Client: The target is an archaeal YhbY family RNA-binding protein, or possibly one domain of it: MDKIKLKQHAKNLQPVLRIGKNGINENVVIEVEKLLKKRYIIKIKVLNNCPIEDIKQIIEFVLTKTGSELVSKVGNTFTIYRRKAKAK

The starting nanobody, numbered sequentially along its chain, is: QVQLVESGGGLVQAGGSLRLSCAASGRTSSIFNSGWFRQAPGKEREFVAAIRQVGGSTYYADSVKGRFTISRDNAKNTVYLQMNSLKPEDTAVYYCAAGRTLLRVSREGNYDYWGQGTQVTVSS

Consultant: All structures and binding effects here are computed predictions, and none is a laboratory measurement.

Client: The first edit is Y59Q, in the binder's CDR2, where the tyrosine hydrogen-bonds to target Q57. What happens?

Consultant: Predicted affinity decreases, and the model cannot place the binder with confidence. Glutamine can also form hydrogen bonds, but it is shorter and more flexible, so the rigid ring may be what holds a partner within reach of Q57.

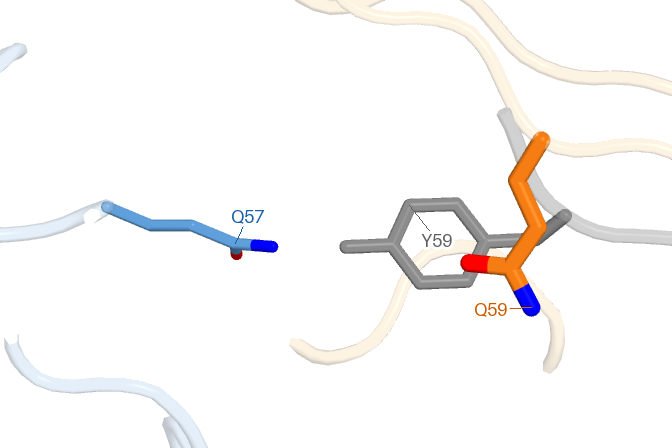
Y59Q beside target Q57, with the old side chain in gray, the new one in orange and target residues in blue. These views use one predicted model apiece and draw its polar contacts as dashes; the description keeps to bonds found in a majority of the models.

Client: What about G55K/L103S? Binder G55 in CDR2 grazes target E60, and L103 in CDR3 rests against target P51.

Consultant: The pair is expected to reduce affinity, with no reliable pose. Lysine may strain a loop that needs glycine's flexibility, or serine may offer the proline too little nonpolar surface. Either edit could be responsible.

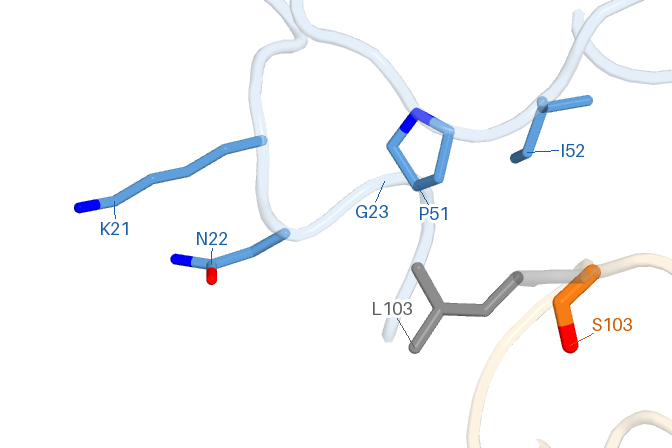
L103S near target N22, P51 and I52.

Client: Binder R52, in CDR2, also hydrogen-bonds to target Q57. How does R52D fare?

Consultant: Computed binding goes down, and the binder's position becomes uncertain. Aspartate probably lacks the reach for that bond, and it brings negative charge toward a surface that already carries target E53.

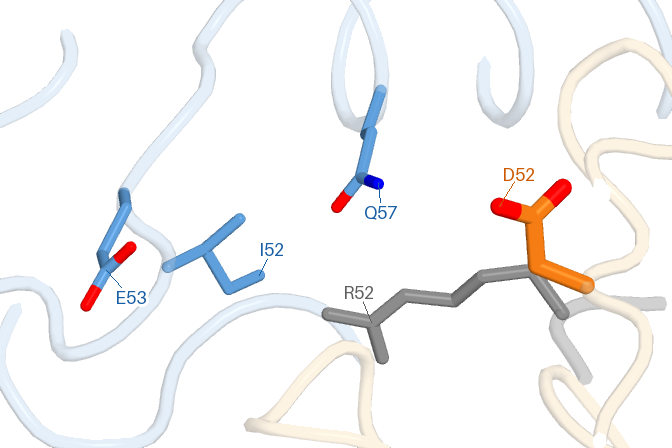
R52D with target I52, E53 and Q57.

Client: And R100T in CDR3, where the arginine forms a salt bridge with target E26?

Consultant: That is a predicted gain, and R100T joins the baseline. The threonine only brushes target I24, N25 and E26, while binder F32 trades its contact with target I24 for one with K65. An exposed salt bridge can be worth little once the costs of shedding water and fixing a long side chain are paid. A compact residue may also let the neighboring loops settle better.

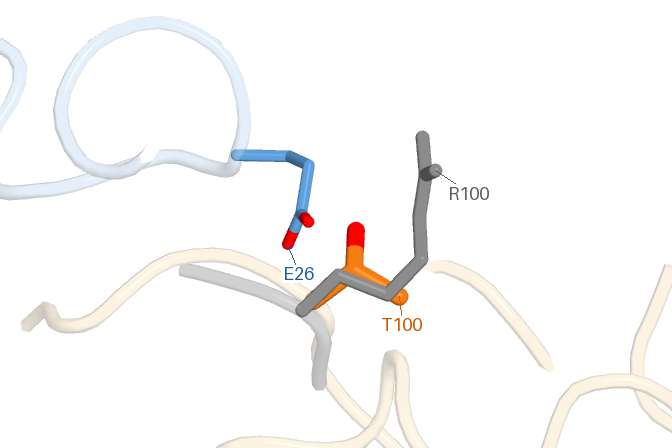
R100T next to target E26.

Client: Take L103T/R104K. Binder L103 now lies against target N22 and P51. Its neighbor R104 packs against P51, hydrogen-bonds to that residue's backbone and forms a salt bridge with target E53.

Consultant: Predicted affinity decreases. T103 makes only glancing contact with target N22, I24 and I52, K104 finds no lasting partner, and binder V54 loses target T64. Lysine keeps the charge but lacks arginine's flat, hydrogen-bonding head, which may matter, although the two edits are not separated here.

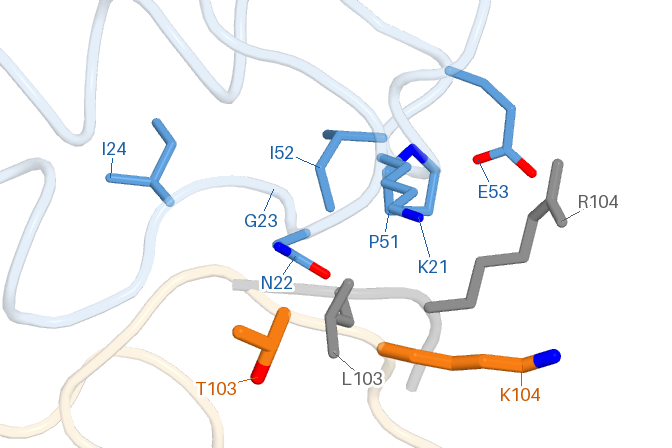
L103T/R104K near target N22, P51, I52 and E53.

Client: How does G55L/Y59N do, replacing the binder glycine near target E60 and the tyrosine bonded to target Q57?

Consultant: It gives a large predicted loss and no dependable pose. Asparagine is even shorter than the earlier glutamine, so it plausibly misses Q57, and leucine may crowd the loop at 55.

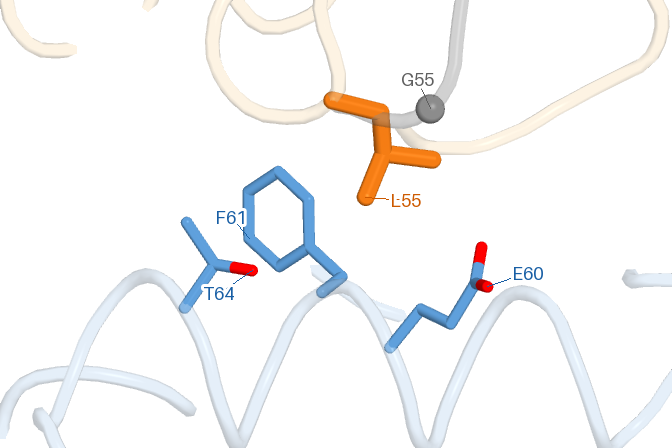
G55L facing target E60, F61 and T64.

Client: What of V54Q/T100L? Binder V54 in CDR2 sits against target E60, F61 and T64, while T100 lightly touches target I24, N25 and E26.

Consultant: Computed binding drops sharply, and the model settles on no clear arrangement. Valine's small nonpolar shape seems suited to that helix face, where glutamine could bury an unpaired amide. Leucine at 100 may contribute too.

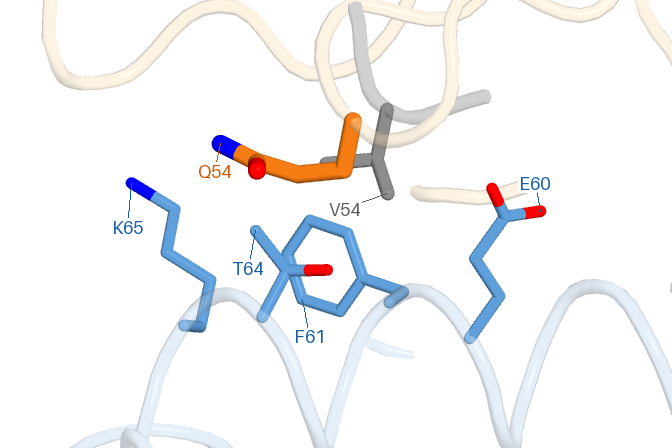
V54Q against target E60, F61, T64 and K65.

Client: Consider R52H/L103Y, which changes the binder arginine bonded to target Q57 and the leucine on target N22 and P51.

Consultant: This is predicted to be severely damaging, with the pose left in doubt. Histidine, like aspartate, may fall short of Q57, and tyrosine may be too bulky beside P51.

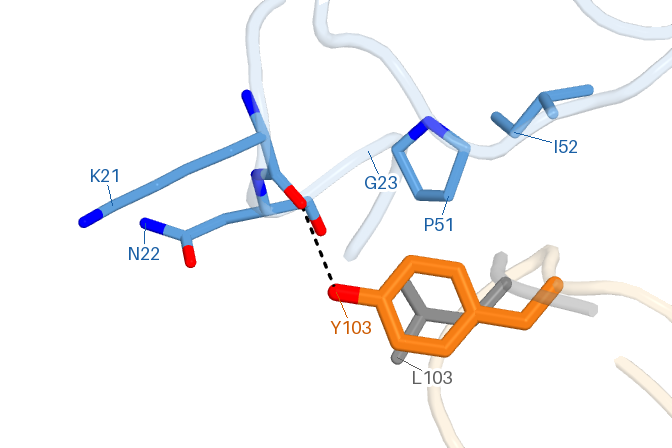
L103Y near target N22, P51 and I52.

Client: What does L102N/L103G do? Binder L102 in CDR3 packs against target I24, I52 and F61, and its backbone hydrogen-bonds to that of I24. L103 still touches target N22 and P51.

Consultant: It is expected to reduce affinity greatly, and no trustworthy complex emerges. Asparagine is about leucine's size but polar, a likely mismatch for that hydrophobic patch. Glycine next door removes packing and could loosen the backbone that pairs with I24.

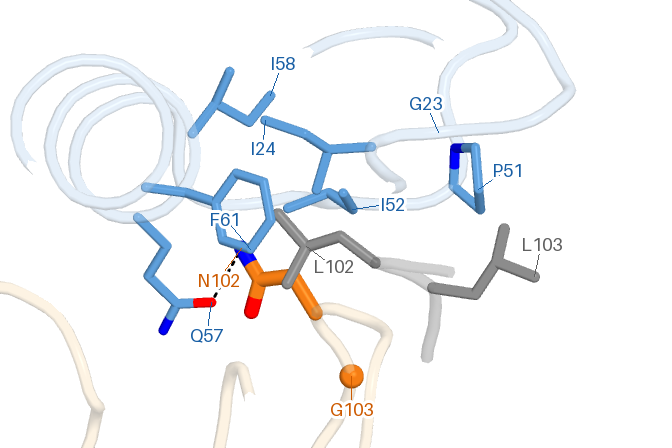
L102N/L103G with target I24, P51, I52, I58 and F61.

Client: And F32T/T101Y? Binder F32 in CDR1 contacts target N25, F61 and K65, and T101 in CDR3 leans on target N25.

Consultant: Predicted affinity falls steeply, with no convincing placement. Threonine probably cannot cover the surface that the phenyl ring does, while tyrosine may not fit against N25. Their effects cannot be told apart.

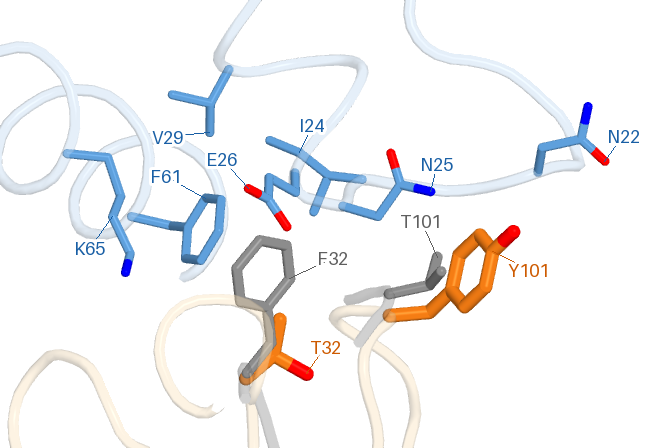
F32T/T101Y near target N25, F61 and K65.

Client: How about G55F/L102H, at the binder glycine skimming target E60 and the leucine nestled among target I24, I52 and F61?

Consultant: Another large predicted loss, again without a reliable pose. Histidine, like asparagine, would bring polar atoms into the hydrophobic patch, but the ring added at 55 could also be the cause.

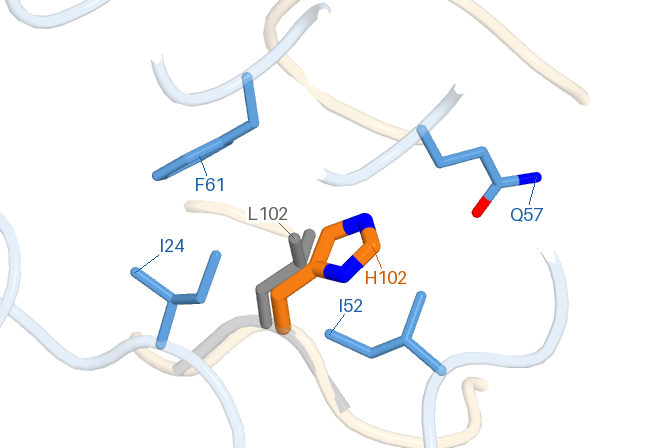
L102H, laid onto the earlier design's pose, among target I24, I52, Q57 and F61.

Client: S29V/G55H changes binder positions with only faint contacts: S29 in CDR1 with target K65, and G55 with target E60. What is the result?

Consultant: Computed binding goes far down, and the binder cannot be placed securely. Such light contacts do not explain this. Loop shape might, since glycine can adopt backbone angles that other residues resist, and valine is more restrictive than serine.

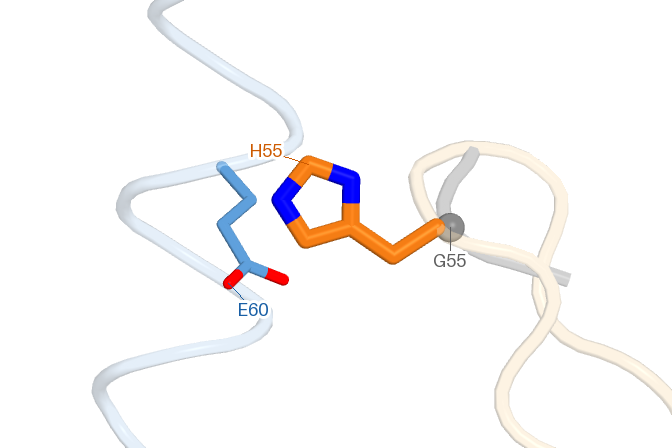
G55H beside target E60.

Client: What happens with L103T/V105L in CDR3? Binder L103 rests on target N22 and P51, and V105 has no steady contact with the target.

Consultant: Predicted affinity increases greatly, and both edits enter the baseline. T103 just grazes target P51 and I52, and L105 still has no regular partner. The new contacts lie elsewhere: binder F32 adds target E26 and V29, and binder S57 hydrogen-bonds to target Q57. CDR3 may be reshaped in a way that seats the whole binder better. L103T also appears in the earlier predicted loss with R104K, so its companion seems to matter, but neither edit can take sole credit.

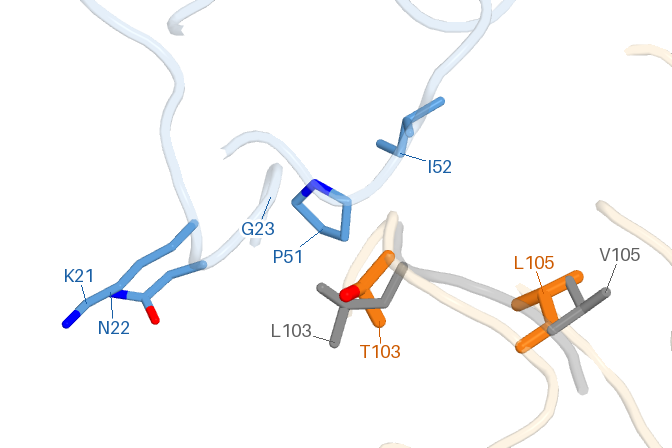
L103T/V105L with target N22, P51 and I52.

Client: And Q53G, at a binder CDR2 position with no lasting target contact?

Consultant: It is predicted to be tolerated, with essentially no change, and the baseline keeps Q53. Glycine makes no steady contact either, so this side chain appears dispensable despite lying between binder R52 and V54.

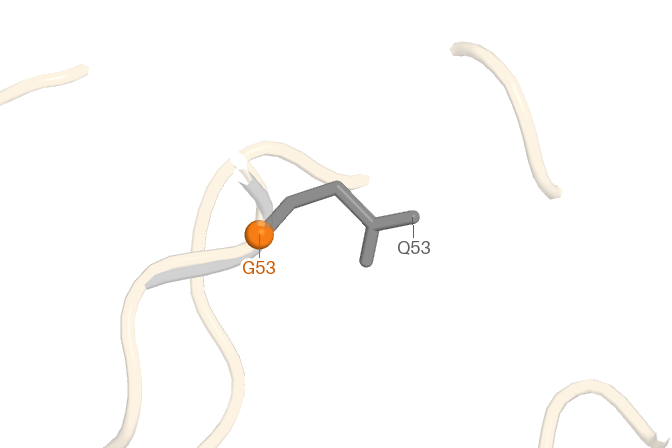
Q53G, with no target residue close enough to be drawn.

Client: What about F32L/T101Y? Binder F32 now spans target N25, E26, V29, F61 and K65, and T101 still meets N25.

Consultant: The pair is expected to reduce affinity severely, leaving the pose unresolved. Leucine keeps the hydrophobic character but may lack the ring's breadth. However, both designs that replace F32 also carry T101Y, so the tyrosine alone could explain both results.

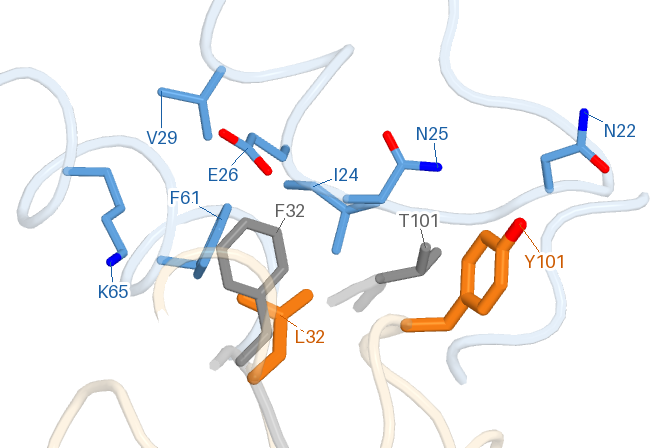
F32L/T101Y near target N25, E26, V29, F61 and K65.

Client: How does G55W/T100N fare? Binder G55 is just in touch with target E60, as T100 is with target I24, N25 and E26.

Consultant: It is predicted to be heavily damaging, with no credible pose. Lysine, leucine, phenylalanine, histidine and tryptophan at 55 all accompany predicted losses. That suggests a need for glycine, or at least little bulk, though each comes with a second edit.

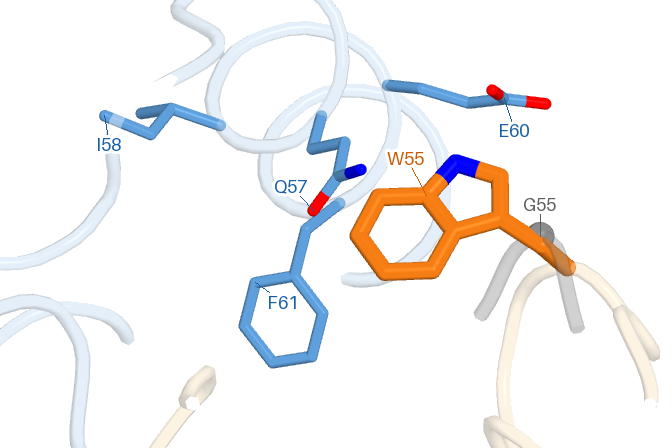
G55W near target Q57, E60 and F61.

Client: And S57Y/S106N? The binder's S57 in CDR2 hydrogen-bonds to the target's Q57, while S106 in CDR3 has no steady target contact.

Consultant: Computed binding goes up, and both edits are carried forward. Binder Y57 packs against target Q57 and hydrogen-bonds to target E60, while N106 remains without a consistent partner. Tyrosine plausibly suits this spot because its ring covers the glutamine while its hydroxyl reaches the glutamate nearly a helical turn along. An indirect contribution from N106 cannot be excluded.

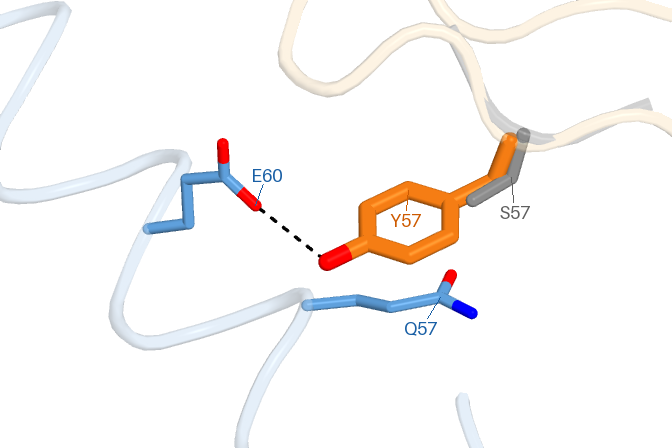
S57Y with target Q57 and E60.

Client: Which design is best overall?

Consultant: The one carrying S57Y/R100T/L103T/V105L/S106N, with a confidently modelled interface and a large predicted gain over the start: QVQLVESGGGLVQAGGSLRLSCAASGRTSSIFNSGWFRQAPGKEREFVAAIRQVGGYTYYADSVKGRFTISRDNAKNTVYLQMNSLKPEDTAVYYCAAGTTLTRLNREGNYDYWGQGTQVTVSS

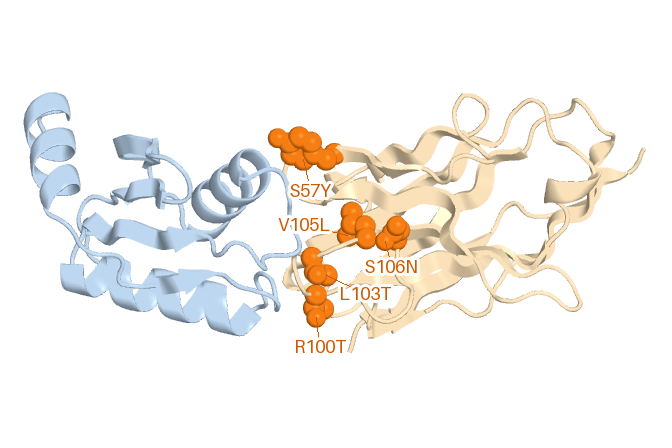
The whole final complex, with the target in pale blue, the binder in pale orange and side chains that differ from the start as orange spheres.

Client: So what does this target want from a binder?

Consultant: The predictions favor nonpolar packing around target F61. Binder L102 fills the patch that F61 forms with I24 and I52, and pairs its backbone with I24. The broad ring of binder F32 and the compact V54 also meet F61, with F32 extending to target V29 and K65, and V54 to target E60 and T64.

Along the target helix bearing Q57 and E60, they favor long side chains that can hydrogen-bond: binder R52 and Y59 for Q57, and Y57 for E60. In CDR3 they favor threonine at 100 and 101, T103 together with L105, and R104 against target P51. At the rim of the best design, binder R27 forms a salt bridge with target E26 and binder S29 has a backbone hydrogen bond with target K65.

They argue against shortening binder residues 52 or 59. More tentatively, since the evidence comes from paired edits, they disfavor polar residues at 54 or 102, bulk at 55, tyrosine at 101 or 103, lysine at 104 and losing the ring at 32. A salt bridge is not automatically worth keeping, as R100T shows, and a nearly untouched position such as 55 may still need to stay as it is.